User: The target is a RING-type domain-containing protein from Panagrolaimus.

Target sequence: MSPRIGCCKICLLDVAGFKSVSLPCWHIFHSACLKSQMQQFNYSCPTCLQPFSTLLNQIRISKTLRKKGYTPSMDPIIEEISTQMDSVSILESEFLYQTSYQYPSKMISRLSAAMLISEAKNAAKNAHEFANKNPIKALKEAILAQWMLKHVKKFDNQRIEATFQETQANISWIISRQKDILKFFVQ

Starting minibinder: SPEEVREEFLRNPRIRELVRKIRNGEITAEELAEAVMEIAKEEKGYDDLDDEDLETIIDIASYILENSPGLSAEEKLHIIFFAVDILELEQ

Structure prediction before any mutation:
């Protein structure tokens, strides 16, 4: 039997009528159940394993500094993000290398604008499908989409050009989103 | 499901109004933190959260609004509510 809407996956009971927390990944748990997991130093979603440790640590640091009468410094936060961005930038470069090896420019530059846009839209659809479930795979699919669009050179009509611009904006958005997800929620 | 949880979150007209304000750039981090705290106190019974907790939420809201261009307005708002939930949970 399928779980009911709003069931806590830790205890398998309905969250209705009790305090609950929805994690950044949109999975919901009883506050007491999540607290118990955190007391055991489990800082990942029990359902999808998406971590929330970086965000949690920032909340705790800001609270501690405010309790002592200090204004939190953004410099430590910026340094932590920069470190995570370096890791994400390395991953992004690796995916671009893998994609360009699998789909060499000479091979795909022969495709029409419509075919390239169609392939980019399909990869972007896959990126959206995996965006929360598998942020790493979503980023890889988004980079594939971006690679396909890079090879579009000439538009046959205004409809194809409008489709290209819409697809490019969508891909740019999902890449930015997946990089943020990875930098905030992946340990 | 995450989609159903998100839809339930967005069913609240107060939350939809804040989402529109975030999307349009019509709200400051301080105003947003105050609104989120008010909703949490009124709708979730978090009456024990104090002014220091509000300052913490302002810090988090300011950070999220300034440093997360790839997150949707709904996701930004949800994360700020998560921070409030954590402050209550760790009381």
């Amino acid at each position: 039997m399928s779980p009911r809407i709003g069931c806590c996956k830790i205890c398998l009971l309905d969250v209705a009528g009790f305090k609950s927390v929805s994690l950044p990944c949109w999975h919901i748990f009883h506050s007491a159940c999540l607290k118990s997991q955190m007391q055991q130093f489990n800082y990942s979603c029990p359902t999808c394993l998406q971590p929330f440790s970086t965000l949690l640590n920032q909340i705790r640091i800001s609270k501690t500094l405010r309790k002592k009468g200090y204004t939190p410094s953004m410099d430590p936060i910026i340094e932590e993000i920069s470190t995570q961005m370096d890791s994400v930038s390395i991953l992004e470069s690796e995916f671009l290398y893998q994609t360009s090896y699998q789909y060499p420019s000479k091979m795909i530059s022969r495709l029409s604008a419509a075919m390239l846009i169609s392939e980019a839209k399909n990869a972007a659809k896959n990126a959206h499908e995996f965006a929360n479930k598998n942020p790493i795979k979503a980023l890889k699919e988004a980079i594939l989409a971006q690679w396909m669009l890079k090879h579009v050179k000439k538009f046959d009509n205004q409809r194809i050009e409008a489709t290209f611009q819409e697809t490019q904006a969508n891909i740019s958005w999902i890449i930015s989103r997946q990089k943020d997800i990875l930098k905030f929620f992946v340990q | 499901s995450p989609e159903e949880v998100r839809e339930e979150f967005l069913r609240n007209p107060r939350i939809r109004e804040l989402v529109r304000k975030i999307r349009n750039g019509e709200i400051t981090a301080e105003e947003l933190a105050e609104a989120v705290m008010e909703i949490a106190k009124e709708e979730k019974g978090y009456d024990d959260l104090d002014d220091e907790d509000l300052e913490t939420i302002i810090d988090i809201a300011s950070y999220i609004l300034e440093n997360s261009p790839g997150l949707s307005a709904e996701e930004k708002l949800h994360i700020i509510f998560f921070a409030v939930d954590i402050l209550e949970l760790e009381q």

Expert: All structures and binding effects here are computed predictions, not measurements.

User: In the binder's fourth helix, Glu55 rests against target Arg66 and Ile64 against target Phe184. After E55R/I64S, does binding go down?

Expert: No, predicted binding stays level, so the starting design remains the reference. Arg55 still lies against Arg66, while the small Ser64 loses Phe184. Neither original side chain appears essential.

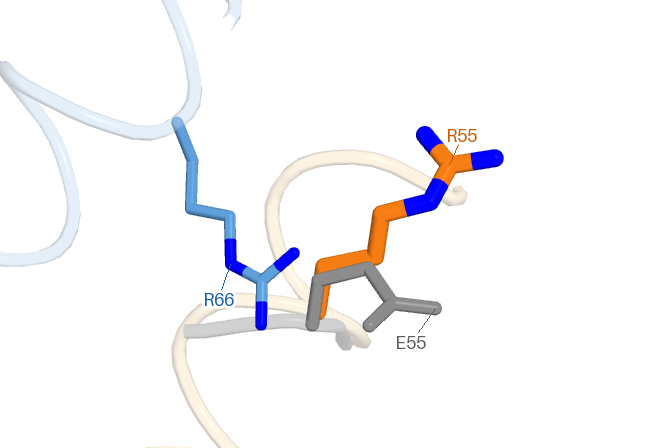
E55R beside target Arg66, with the old side chain gray, the new one orange and target residues blue. Throughout, dashed lines are the polar contacts of just the one model drawn; only those that persist from model to model count as bonds in the text.

User: Arg6, in the binder's first helix, touches target Trp26, and Glu75, in the fifth, forms a salt bridge with target Arg177. Would ordering R6E/E75M give me a better binder?

Expert: No, an equivalent one is predicted, and the reference stays. Glu6 keeps the Trp26 contact, and Met75 trades the salt bridge for that same ring. The new packing may offset the lost charge pair.

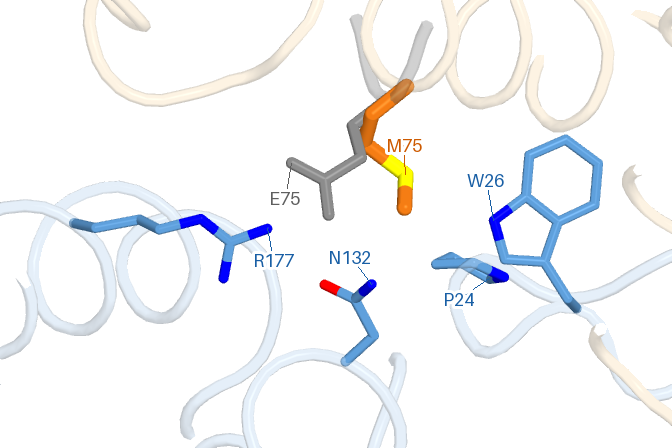
E75M with target Pro24, Trp26, Asn132 and Arg177.

User: Binder loop residue Tyr46 grazes target Lys19 and Ser20. Glu90, in the fifth helix, touches target Met38 and pairs with Arg60. Does Y46T/E90K improve recognition?

Expert: No, predicted recognition worsens, and the mutant is dropped. Thr46 only brushes Lys19, and Lys90 keeps Met38 but loses the salt bridge. Putting a positive charge near Arg60 is the likely cost, though Y46T may contribute.

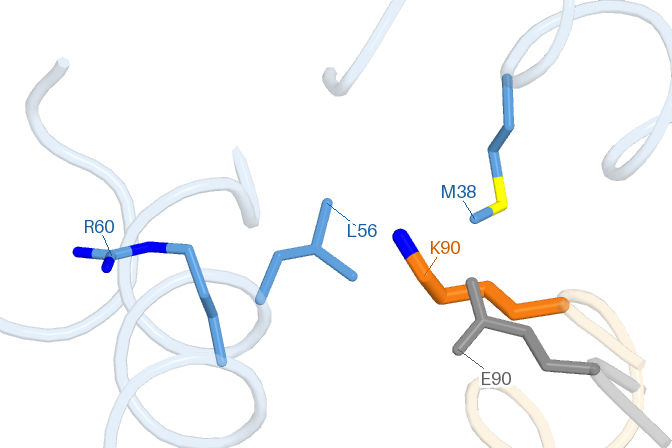
E90K with target Met38, Leu56 and Arg60.

User: Binder Pro69, in a loop, skims target Ser176 and Asp180, and the terminal Gln91 skims target Lys63. Would P69Y/Q91L compromise the binder's hold?

Expert: Yes, the modelled hold weakens, so the reference stands. Tyr69 finds no lasting partner, and Leu91 only grazes target Lys35. Binder Tyr63 loses target Ile77, Ile81 and Phe184, perhaps because removing the rigid proline shifts the nearby helix.

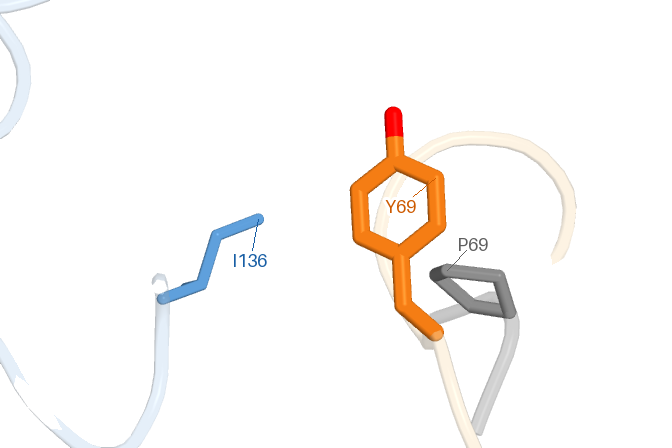
P69Y with target Ile136, the old binder laid onto the new pose.

User: Binder Pro2, in the first helix, sits on target Trp26 and His27, and Ile60, in the fourth, on target Gln58 and Ile59. If the reference acquires P2M/I60S, which way does binding move?

Expert: Probably nowhere: the prediction is flat, and neither change is kept. Met2 retains both partners and reaches target Lys133, while Ser60 hardly touches Ile59. A gain and a loss may cancel.

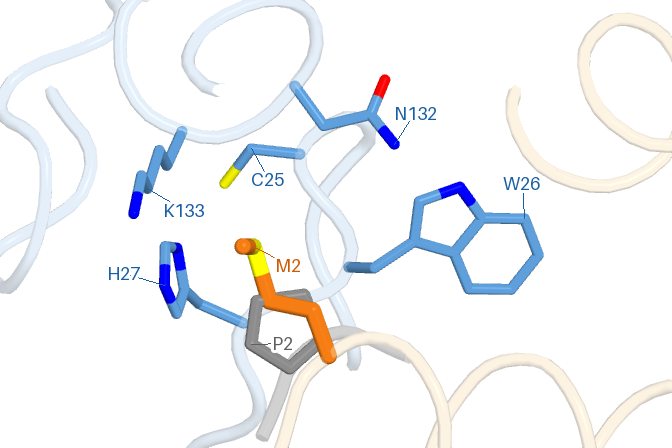
P2M with target Cys25, Trp26, His27, Asn132 and Lys133.

User: Binder Asp59, in the fourth helix, forms a salt bridge with target Arg66, and Ala83, in the fifth, touches target Ile59. What is your verdict on D59N/A83L?

Expert: Unfavourable; predicted binding falls, and the mutant is set aside. Leu83 adds target Leu55, but the neutral Asn59 loses Arg66, and binder Glu55 and Thr56 lose their contacts too. The charge pair probably anchors this helix, although leucine's bulk could also matter.

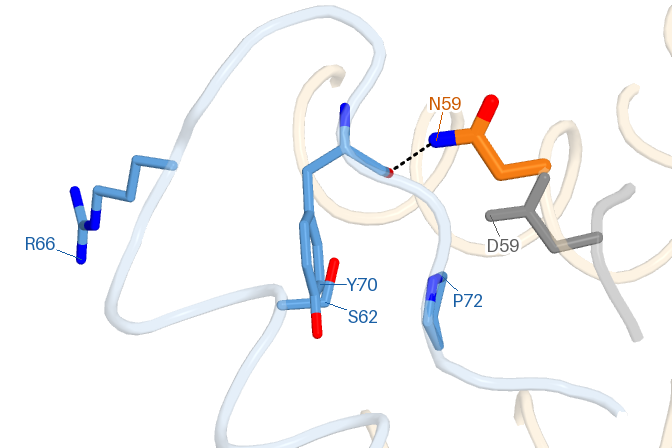
D59N with target Ser62, Arg66, Tyr70 and Pro72.

User: Binder loop residue Ser68 lightly touches target Asp180 and Phe184, and Ala83 lies against target Ile59. After S68L/A83I, does binding drop?

Expert: No, it stays level in the prediction, leaving the reference unchanged. Leu68 settles against Asp180 and Phe184, and Ile83 against target Leu55 and Ile59, while binder Thr56 and Asn67 lose contacts. Position 83 seems to accept bulk, which points further toward D59N in the previous mutant.

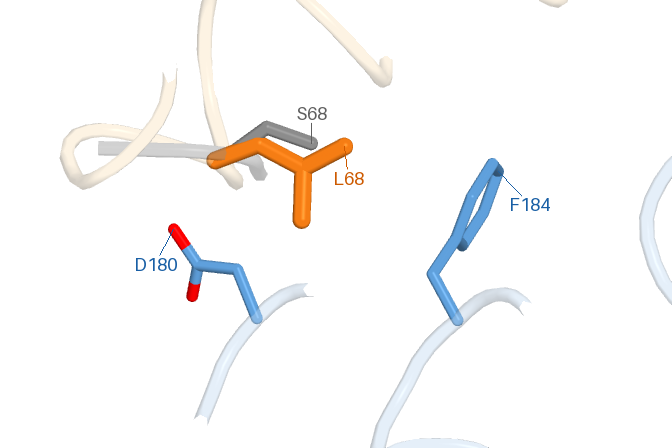
S68L with target Asp180 and Phe184.

User: Binder Phe82, in the fifth helix, nestles among target Val21, Leu23, Pro24, Phe52 and Leu55, while Tyr46 grazes Lys19 and Ser20. Would Y46L/F82I give me a better binder?

Expert: No, a worse one is predicted, so it is not kept. Leu46 only skims Lys19. Ile82 loses Val21 and Phe52, and binder His78 loses its hydrogen bond to the backbone of target Ser22. Isoleucine probably underfills this hydrophobic pocket. However, both mutants lacking Tyr46 fare worse, so that change may share the blame.

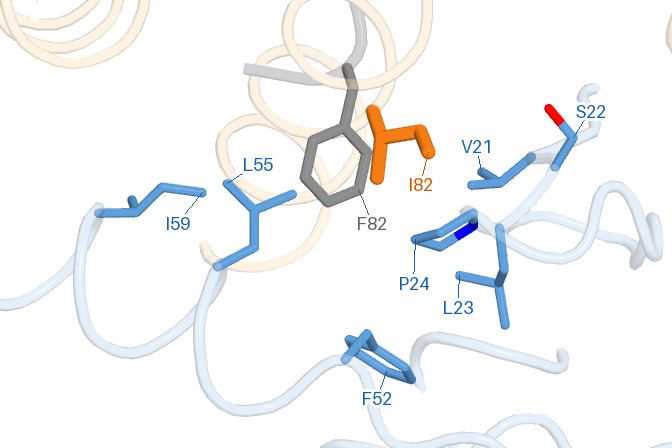
F82I with target Val21, Ser22, Leu23, Pro24, Phe52, Leu55 and Ile59.

User: Binder Thr56, in the fourth helix, touches target Ser62 and Lys63, while Lys76, in the fifth, has no consistent partner. Does T56V/K76R improve recognition?

Expert: Yes, predicted recognition improves, and this becomes the reference. Val56 keeps both contacts, and Arg76 still has none. Nearby, binder Asp53 gains a salt bridge with Lys63, and Glu52 meets target Lys67. Swapping a hydroxyl for a methyl may suit the hydrocarbon stem of Lys63, but the two changes' effects cannot be separated.

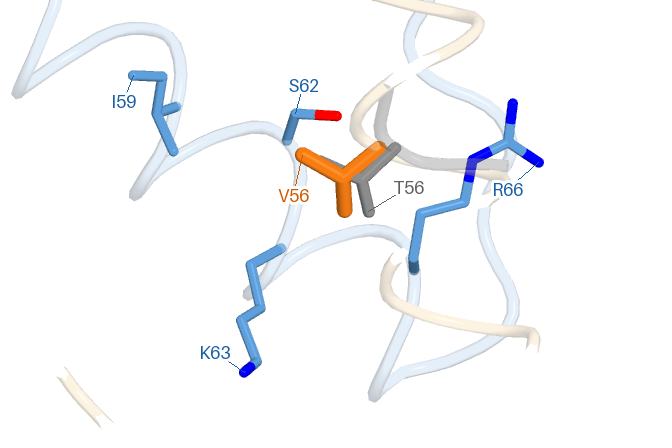
T56V with target Ile59, Ser62, Lys63 and Arg66.

User: In this reference, binder loop residue Leu71 makes no steady contact, and Glu90 still meets target Met38 and Arg60. Would L71F/E90V compromise the hold?

Expert: Yes, the hold is expected to weaken, and the reference stays. Phe71 lies against target Asp180, Ile181, Phe184 and Phe185, with a backbone hydrogen bond to Asp180. Val90, though, only brushes Met38 and Leu56. Both replacements of Glu90 accompany a decline, suggesting that its bridge to Arg60 matters more than this added packing.

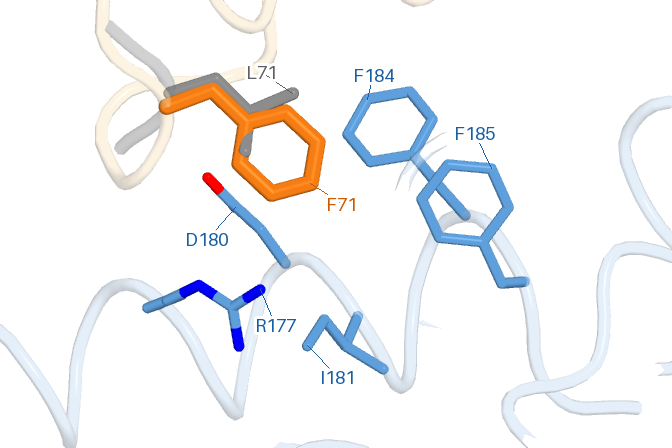
L71F with target Arg177, Asp180, Ile181, Phe184 and Phe185.

User: Binder Glu4, in the first helix, skims target Arg4, and Glu52, in the fourth, rests on target Lys67. With E4P/E52D, which way would binding move?

Expert: Most likely nowhere; computed binding is flat, and neither change carries forward. Pro4 grazes target Arg4 and Ile5, and the shorter Asp52 loses Lys67. Both positions seem peripheral.

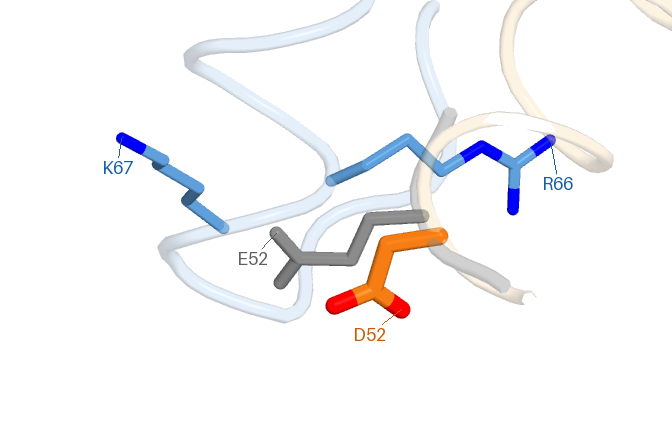
E52D with target Arg66 and Lys67.

User: Binder Lys44, in the third helix, brushes target Lys19 and Ser20, and Ile79, in the fifth, touches target Leu55. What is your verdict on K44L/I79N?

Expert: Favourable; predicted binding rises, making this the new reference. Leu44 lies against target Arg4, and Asn79 against Pro24 and Leu55. Binder Asp85 gains a salt bridge with Arg4, and Tyr46 a hydrogen bond to the Ser20 backbone, while Glu52 and Asp53 lose their partners. Removing a positive charge near Arg4 and Lys19 may help. The contacts do not explain why asparagine would suit its nonpolar neighbours, and neither change is tested alone.

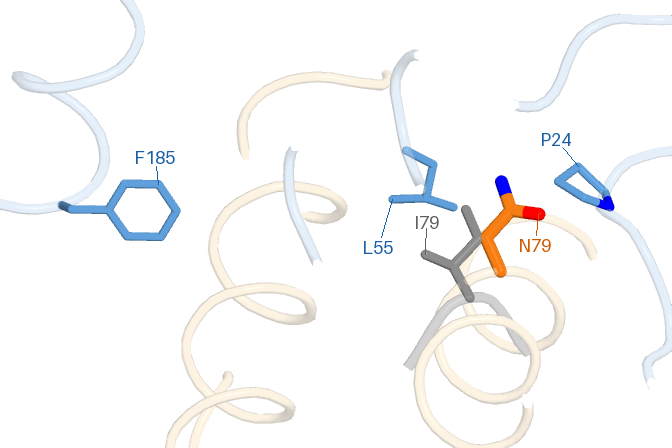
I79N with target Pro24, Leu55 and Phe185.

User: Binder Glu42, in the third helix, has no regular partner, and Glu55 now forms a salt bridge with target Arg66. After E42M/E55W, does binding go down?

Expert: No, it is predicted to stay level, and the reference holds. Met42 grazes target Met1, and Trp55 lies against Arg66 without the bridge. Position 55 tolerates very different side chains, perhaps because binder Asp59 already pairs with that arginine.

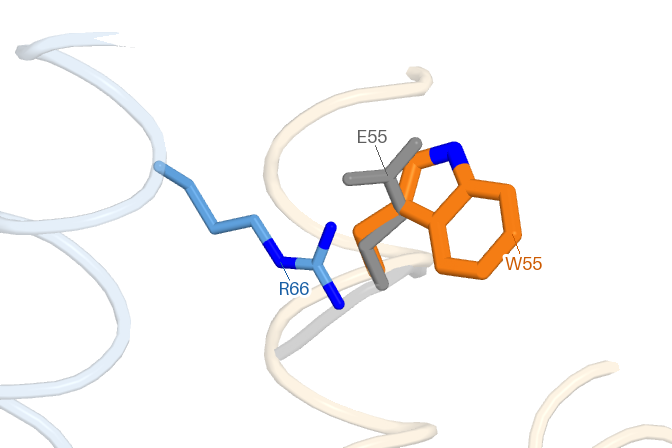
E55W beside target Arg66.

User: Binder Glu4 now skims target Ile5, and Glu74, in the fifth helix, skims target Trp26. Would ordering E4L/E74Q give me a better binder?

Expert: No, the prediction is an equivalent one, so the reference stays. Leu4 and Gln74 make the same faint contacts, and neither negative charge seems needed.

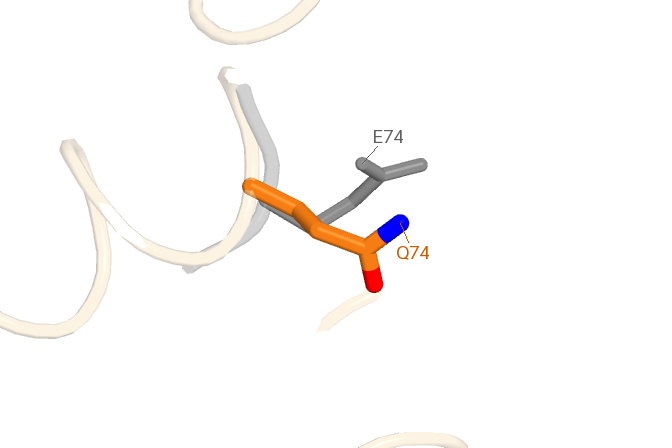
E74Q, with no target residue close enough to be drawn.

User: Binder Leu89, in the fifth helix, sits among target Ser31, Leu34, Lys35 and Met38, with a backbone hydrogen bond to Lys35. Glu42 has no steady contact. Does E42A/L89R improve recognition?

Expert: No, modelled recognition worsens, and the mutant is dropped. Ala42 also lacks a partner. Arg89 loses Leu34 and Lys35 and brings its charge close to target Arg60. Lost hydrophobic packing and repulsion are the likely causes, since position 42 tolerated an earlier replacement.

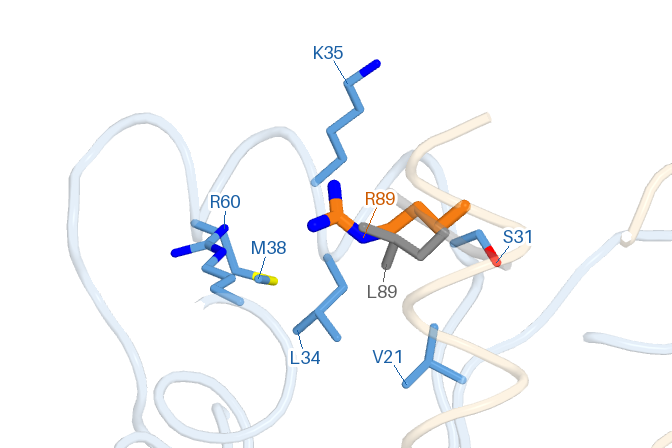
L89R with target Val21, Ser31, Leu34, Lys35, Met38 and Arg60.

User: Which design is best overall, and what does this target want?

Expert: The best carries K44L/T56V/K76R/I79N. It is predicted to bind far better than the start, with a confidently modelled interface.

Final sequence: SPEEVREEFLRNPRIRELVRKIRNGEITAEELAEAVMEIAKEELGYDDLDDEDLEVIIDIASYILENSPGLSAEERLHNIFFAVDILELEQ

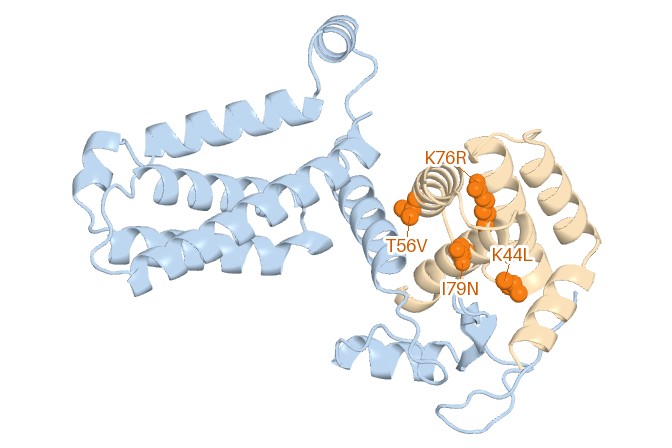
The final complex, with the target pale blue, the binder pale orange and side chains that differ from the start as orange spheres.

The predictions favor a hydrophobic core on the binder's fifth helix: aromatic Phe82 in the pocket around target Leu23 and Phe52, Leu89 against Leu34 and Met38, and Ile86, never varied, against Leu56 and Ile59. Around it they favor acids facing the target's basic residues, especially Asp59 for Arg66 and Glu90 for Arg60, with Asp85 and Glu88 also pairing with Arg4 and Lys19.

Nonpolar Val56 and Leu44 appear useful, each alongside its companion change, and Tyr46 seems worth keeping. Binder positions 4, 52, 55 and 74 look permissive. The predictions argue against positive charge near target Arg60, neutralizing Asp59 or Glu90, shrinking Phe82 and possibly replacing Pro69. Extra packing near target Phe184 brings no predicted gain in the combinations tried.